# Side-chain swaps in a nanobody against a DUF4873 protein

The site on this DUF4873 domain-containing protein from Nocardiopsaceae poses a problem of mixed chemistry. Its strands and loops place aromatic and aliphatic groups beside aspartates and arginines, so a binder must cover greasy surface without stranding charges away from water.

Target sequence: MSGFDDDEEEYRGEVALTPLGADGEPVAEPVAARCHVAGHFSPLTGDYRWSGRLSASPGVTAAYEDGVRTVLIRTPGGDEGVATLAGPDLWGGHPVSGVGTPPYPVPRIDLGDLLD

Starting nanobody (VHH): EVQLVESGGGLVQPGGSLRLSCAASGFTFISDFEYWVRQAPGKGLEWVATILSGNGYTYYVDSVKGRFTISRDNAKKSLYLQMNSLRAEDTAVYYCARYTLGYDYDTDEPVIRDYRGQGTLVTVSS

Backbone model:
Amino acid sequence: MSGFDDDEEEYRGEVALTPLGADGEPVAEPVAARCHVAGHFSPLTGDYRWSGRLSASPGVTAAYEDGVRTVLIRTPGGDEGVATLAGPDLWGGHPVSGVGTPPYPVPRIDLGDLLD
Amino acid sequence: EVQLVESGGGLVQPGGSLRLSCAASGFTFISDFEYWVRQAPGKGLEWVATILSGNGYTYYVDSVKGRFTISRDNAKKSLYLQMNSLRAEDTAVYYCARYTLGYDYDTDEPVIRDYRGQGTLVTVSS
């Protein structure tokens, strides 16, 4: 049972997507897109991994065709995460994945307070 | 050049406390996340604690929850591990580490660049 996220560590909705260069610097204007990402912390690797998909967007595909492979994803709440951008799938959307801070709030679990 | 230097290890009695520090240099910006791992004698590496650099969220292996606290100081570019209520099974070499996410255009794959210090020994013994 444990180890499966129910639905609290995810985001589905609009995002602003900033193309990044090799050094993490913005290289183009943000692009609006719709996004569904989810993630979890993995005790095996000691990291937070998240992934999902951007819905089809000509702006995102154009950036990918220009060589963009990393993006900063910002949600309306102000959270940001860096992801790698994959090429378009059969539906024209783009898989994304990240390791580290996700672009959505993670439920705070104070284990000191929550442990019985 | 990226450098991570741990300090603060030593010998301590069970129930005691230690604070480990990790000074980081050579980074262009704060990494995606920072963490501590440890290696007990004769054992493999065990992840201990992680802090996410962007939002400050923290995670701990079950065996240290409630006893250890990971934290960071952005101004000093330092990572800390406060270890309280130490037990004999906490005896290990502790390493600080950092990950950055990038992309390798030659292999067309995401890459995680992992940096780890030389470690500091913690011995918990009566």

All structures and binding outcomes here are calculated, and only experiments could confirm them. Numbering is sequential along each chain and follows no antibody scheme. Each trial alters the template, meaning the best design so far, and is compared with it. Residues belong to the binder unless marked as the target's.

## Trial 1: p.Leu52His/p.Tyr59Phe

In CDR2, Leu52 rests against target Tyr48 and Gly100, and Tyr59 against target Phe41. The pair of swaps is predicted to impair binding, so the template stays.

The variant cannot be placed reliably. A polar imidazole may suit the leucine's niche poorly, or the tyrosine hydroxyl may matter, but the trial cannot separate the two.

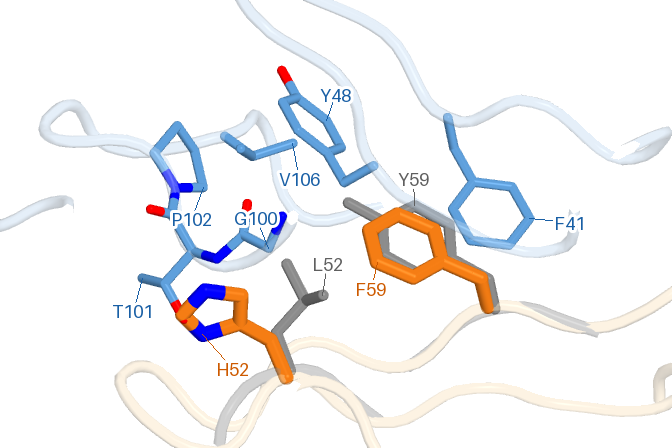
The p.Leu52His/p.Tyr59Phe variant is laid onto the template's pose, with old side chains gray, new ones orange and target residues, including Phe41, Tyr48 and Gly100, blue. Dashes in these pictures mark polar contacts in a single prediction; the description keeps to bonds found in a majority of the models.

## Trial 2: p.Leu101Asn

Leu101 in CDR3 lies on target Ala83 and Thr84. With asparagine, the design is less likely to bind, by the model, and is set aside.

No dependable pose emerges. Asparagine is close to leucine in size, which suggests that this spot prefers a nonpolar group to an amide that must shed water.

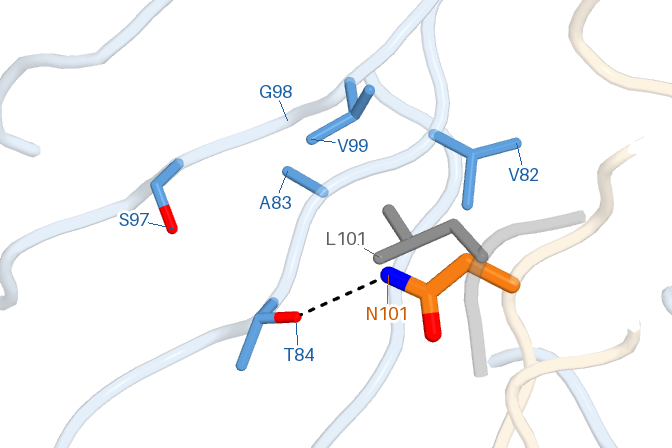
The p.Leu101Asn swap is shown beside target Val82, Ala83, Thr84 and Val99.

## Trial 3: p.Asp108Val

Asp108 in CDR3 forms a salt bridge with target Arg69. Valine comes out behind in the prediction and is not kept.

Its contacts are uncertain. The lost charge pair may matter in this template, or a greasy, branched side chain may simply fit the loop poorly.

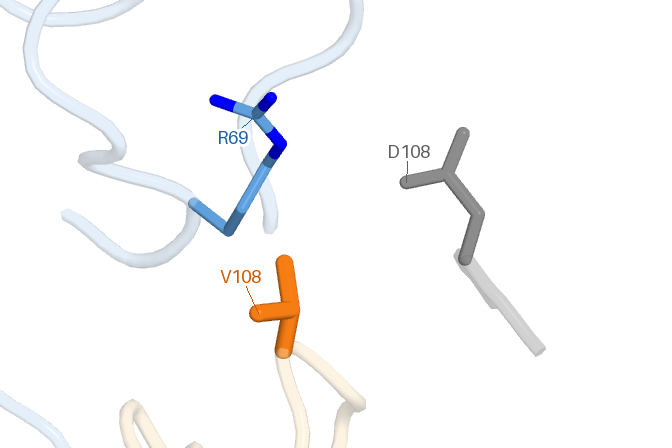
The p.Asp108Val variant is overlaid on the template's pose near target Arg69.

## Trial 4: p.Tyr99Lys

Tyr99 in CDR3 has no stable contact with the target. Lysine is predicted to improve binding greatly, and the variant becomes the template.

Lys99 lies against target Asp47 and forms a salt bridge with it, while framework Lys65 loses contact with target Leu111. The gain probably comes from a flexible, positive side chain reaching a carboxylate that tyrosine does not engage.

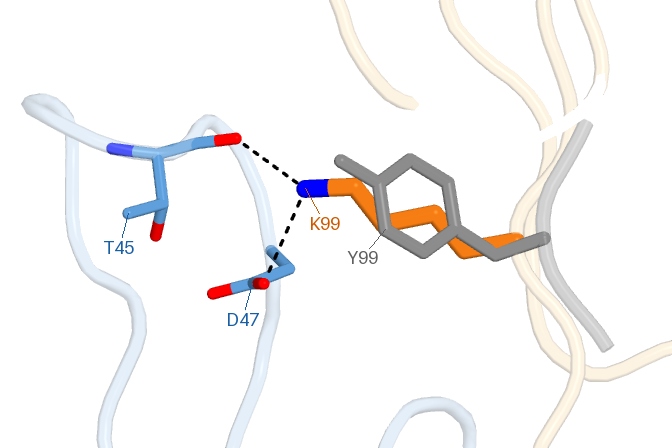
The p.Tyr99Lys swap appears with target Thr45 and Asp47.

## Trial 5: p.Phe29Gly/p.Tyr57Leu

Phe29 in CDR1 makes no lasting target contact, while Tyr57 in CDR2 leans on target Val106 and hydrogen-bonds to its backbone. This variant comes out ahead in the prediction, and both swaps join the template.

Leu57 gives up the hydrogen bond but touches target Val106 and Arg108, while Gly29 has no steady partner. Leucine may fit this target loop better, or glycine may let CDR1 relax, and neither can take sole credit.

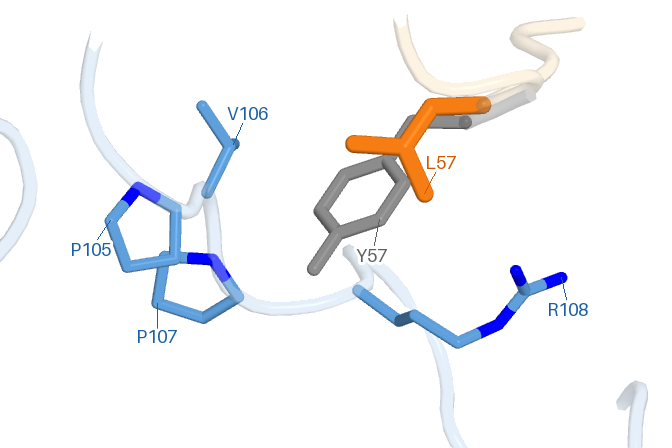
The p.Tyr57Leu swap is drawn beside target Pro105, Val106, Pro107 and Arg108.

## Trial 6: p.Leu101Phe

Leu101 now touches target Val82, Ala83 and Thr84. Phenylalanine leaves predicted binding about unchanged, so leucine stays.

The ring covers target Ala83, Thr84, Ser97, Gly98 and Val99 but misses target Val82, and Leu52 loses target Gly100. Either hydrophobic side chain seems adequate, and a wider footprint brings no clear reward.

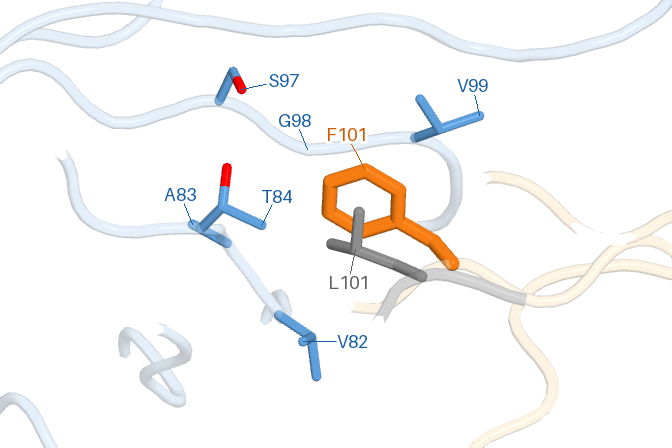
The p.Leu101Phe swap is shown against target Val82 to Thr84 and Ser97 to Val99.

## Trial 7: p.Tyr59Lys/p.Tyr103Ile

Tyr59 contacts target Phe41 and Ile109, and Tyr103 in CDR3 lies along target Arg69. By the model, the double variant is far less likely to bind, and it is dropped.

There is no trustworthy pose to inspect. Putting a charge beside the target's nonpolar Phe41 is a plausible cost, though losing the ring at position 103 could contribute.

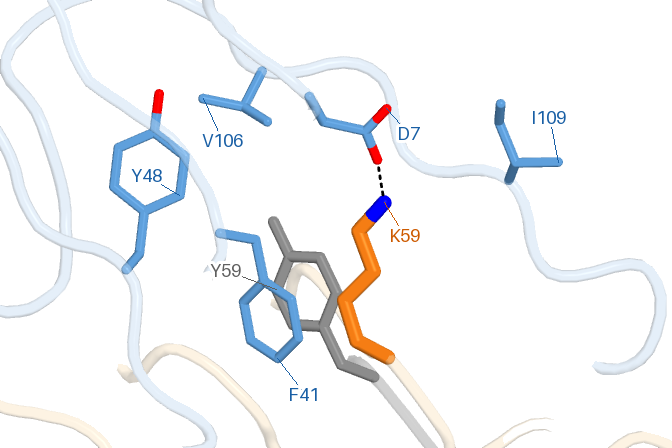
The p.Tyr59Lys swap appears among target Asp7, Phe41, Tyr48, Val106 and Ile109.

## Trial 8: p.Asp32Leu

Asp32 in CDR1 has no consistent partner on the target. Leucine is predicted to improve binding and is carried forward.

Leu32 settles against target Val99, probably adding hydrophobic contact where a carboxylate offers little. Elsewhere, the Asn55 backbone gains a hydrogen bond to target Thr101, and Pro110 meets target Arg69. Meanwhile, Phe33, Leu57 and Leu101 lose touch with target Gly100, Arg108 and Val82, respectively.

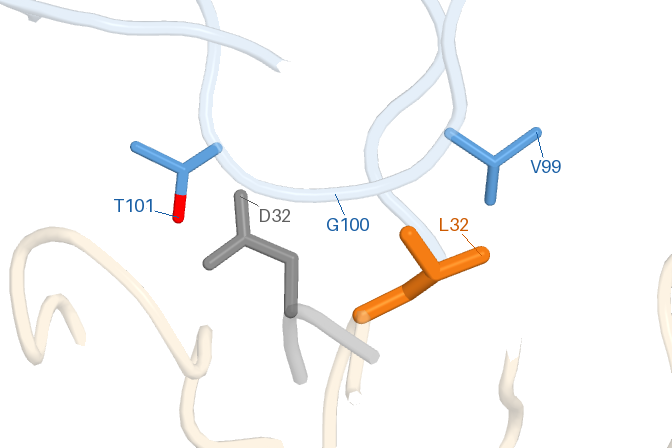
The p.Asp32Leu swap is drawn with target Val99, Gly100 and Thr101.

## Trial 9: p.Gly29Phe/p.Leu32Asp

The Gly29 backbone now hydrogen-bonds to target Asp23, and Leu32 touches target Val99. Restoring both starting residues puts the design behind in the prediction, so the template holds.

Neither restored residue engages the target steadily. The Asn55 backbone bond and the Pro110 contact also vanish, although Ser31, Phe33 and Lys99 gain contacts. The result agrees with the value of Leu32 in trial 8 but does not isolate position 29.

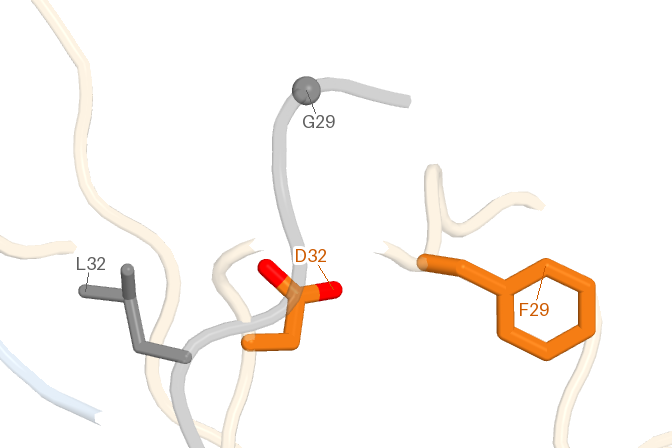
For p.Gly29Phe/p.Leu32Asp, the old binder is laid onto the new pose, with no target residue near enough to draw.

## Trial 10: p.Tyr59Ile/p.Tyr103Trp

Tyr59 sits against target Phe41, while Tyr103 only grazes target Ala22. Together, the swaps are predicted to impair binding severely, and neither is kept.

Ile59 still meets target Phe41, Trp103 reaches target Ala22 and Arg69, and Pro110 gains target Thr84. These contacts do not explain the loss. Every variant replacing Tyr59 fares worse, which suggests that it matters, but each also carries another swap.

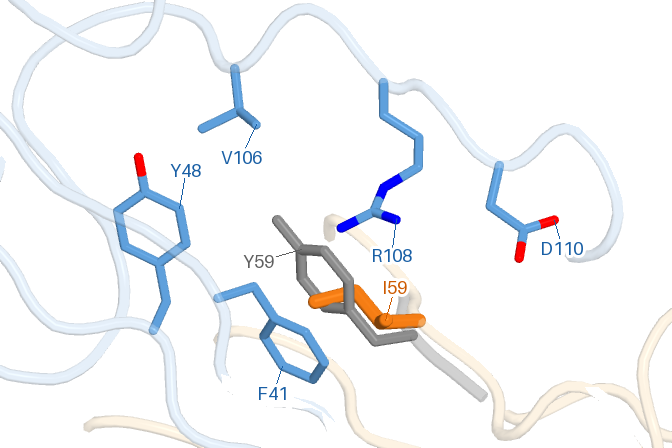
The p.Tyr59Ile swap is shown with target Phe41, Tyr48, Val106, Arg108 and Asp110.

## Trial 11: p.Ile30Leu

Ile30 in CDR1 nestles against target Gly24 and Val82. Its isomer leucine makes the design less likely to bind, by the model, so isoleucine remains.

Leu30 keeps both partners and Leu57 regains target Arg108, so the contacts reveal no cause. Isoleucine branches closer to the backbone, which may better suit the local shape.

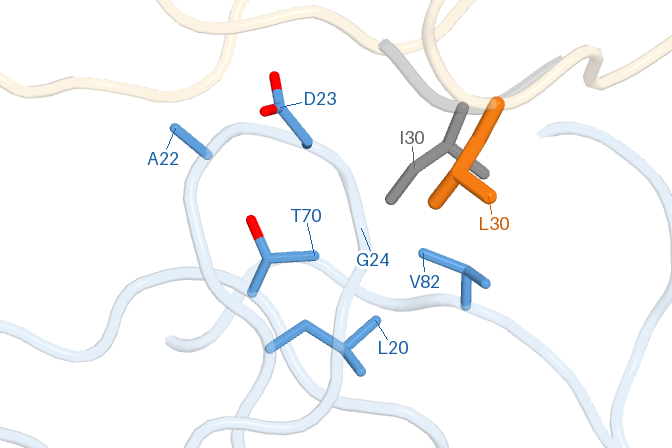
The p.Ile30Leu swap appears near target Leu20, Gly24, Thr70 and Val82.

## Trial 12: p.Asp108Gly

In this template, Asp108 only brushes target Arg69. Glycine comes out level in the prediction and is not adopted.

Gly108 has similarly marginal contact, and Leu57 picks up target Arg108. The carboxylate appears dispensable here. Valine's earlier penalty may therefore reflect its shape or the different template.

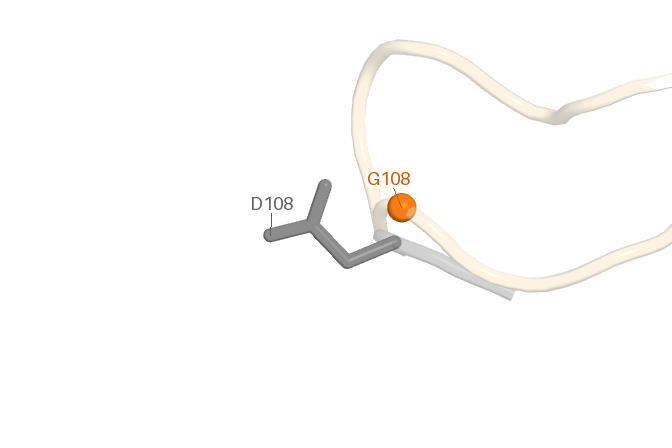
The p.Asp108Gly swap is shown with no target residue close enough to draw.

## Trial 13: p.Thr100Gln/p.Asp108Gly

Thr100 in CDR3 has no regular target contact, and Asp108 lies at the fringe of target Arg69. The model finds the variant about as likely to bind as the template, which stays.

Neither new residue gains a partner, although Glu109 forms a salt bridge with target Arg69. Both positions probably tolerate these swaps because they are peripheral.

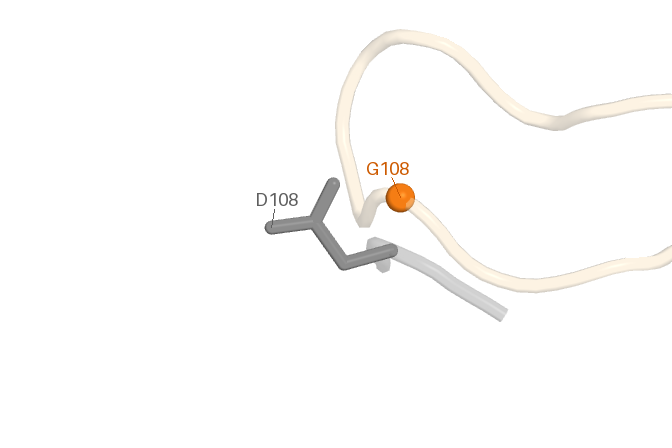
The p.Asp108Gly swap of this pair appears with no target residue in drawing range.

## Trial 14: p.Phe33Ala

Phe33 in CDR1 covers target Asp47 and Val99. Trimming it to alanine makes little difference to predicted binding, and the template is retained.

Ala33 has no firm contact, but Lys99 now presses on target Asp47, and Leu101 and Pro110 on target Thr84. These adjustments may compensate for the missing ring, so a residue in the interface need not be essential.

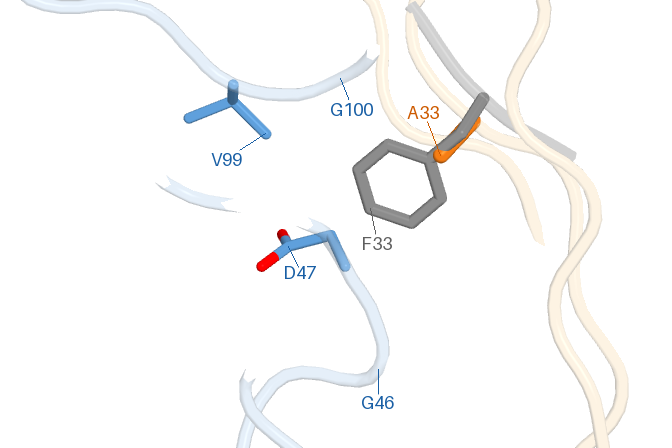
The p.Phe33Ala swap is drawn beside target Gly46, Asp47, Val99 and Gly100.

## Trial 15: p.Phe33Tyr/p.Ser53Tyr

Phe33 rests on target Asp47 and Val99, while Ser53 in CDR2 scarcely reaches target Thr101. The prediction is roughly a tie, leaving the template as it is.

Tyr33 keeps the same partners, Tyr53 remains marginal, and Leu57 gains target Arg108. The added hydroxyl at 33 and the bulk at 53 seem to be accommodated without finding useful work.

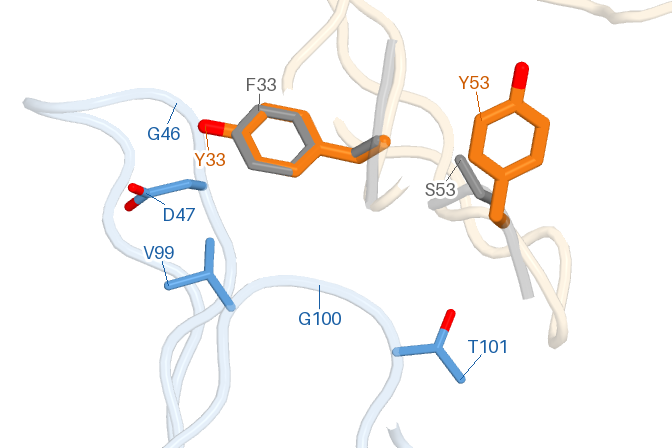
The p.Phe33Tyr/p.Ser53Tyr swaps appear with target Asp47, Val99 and Thr101.

## The design with p.Phe29Gly/p.Asp32Leu/p.Tyr57Leu/p.Tyr99Lys

The template from trial 8 ranks best in the series and is, by the model, far more likely to bind than the start. Its interface is predicted with confidence.

Final sequence: EVQLVESGGGLVQPGGSLRLSCAASGFTGISLFEYWVRQAPGKGLEWVATILSGNGLTYYVDSVKGRFTISRDNAKKSLYLQMNSLRAEDTAVYYCARKTLGYDYDTDEPVIRDYRGQGTLVTVSS

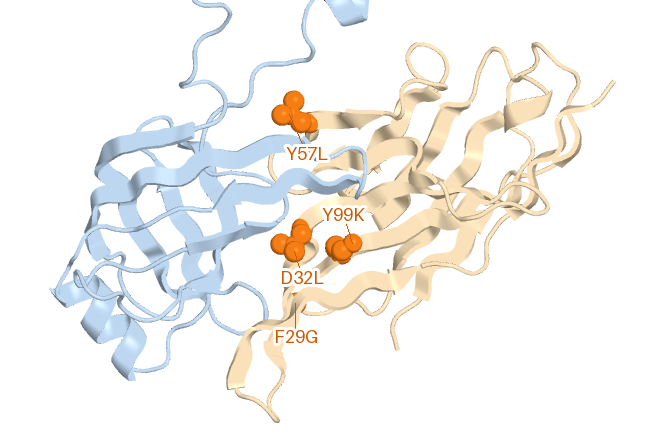
The whole complex shows the target in pale blue and the binder in pale orange, with side chains that differ from the start as orange spheres.

## What the target wants from a binder

The predictions favor a largely nonpolar surface supported by backbone hydrogen bonds. Framework Trp47 joins Thr50 and Tyr59 around target Phe41, and Leu52 meets target Tyr48. Leu32, Phe33 and Ile112 gather on target Val99, while Ile30 covers target Val82. Hydrogen bonds link Gly29 to target Asp23, Thr50 to target Gly46, and Gly54 and Asn55 to target Thr101.

The clearest preferences are for leucine at binder position 32 and lysine at 99. The lysine can pair with target Asp47, although that salt bridge is not a steady feature of the final model. The predictions also favor isoleucine over leucine at binder position 30, a hydrophobic residue at 101, and Gly29 with Leu57 as a pair.

They argue against Asn101, Val108 and, less certainly, replacing Leu52, Tyr59 or Tyr103, which change only in double swaps. Extra bulk at binder positions 33, 53, 100 or 101 is tolerated but offers no predicted gain.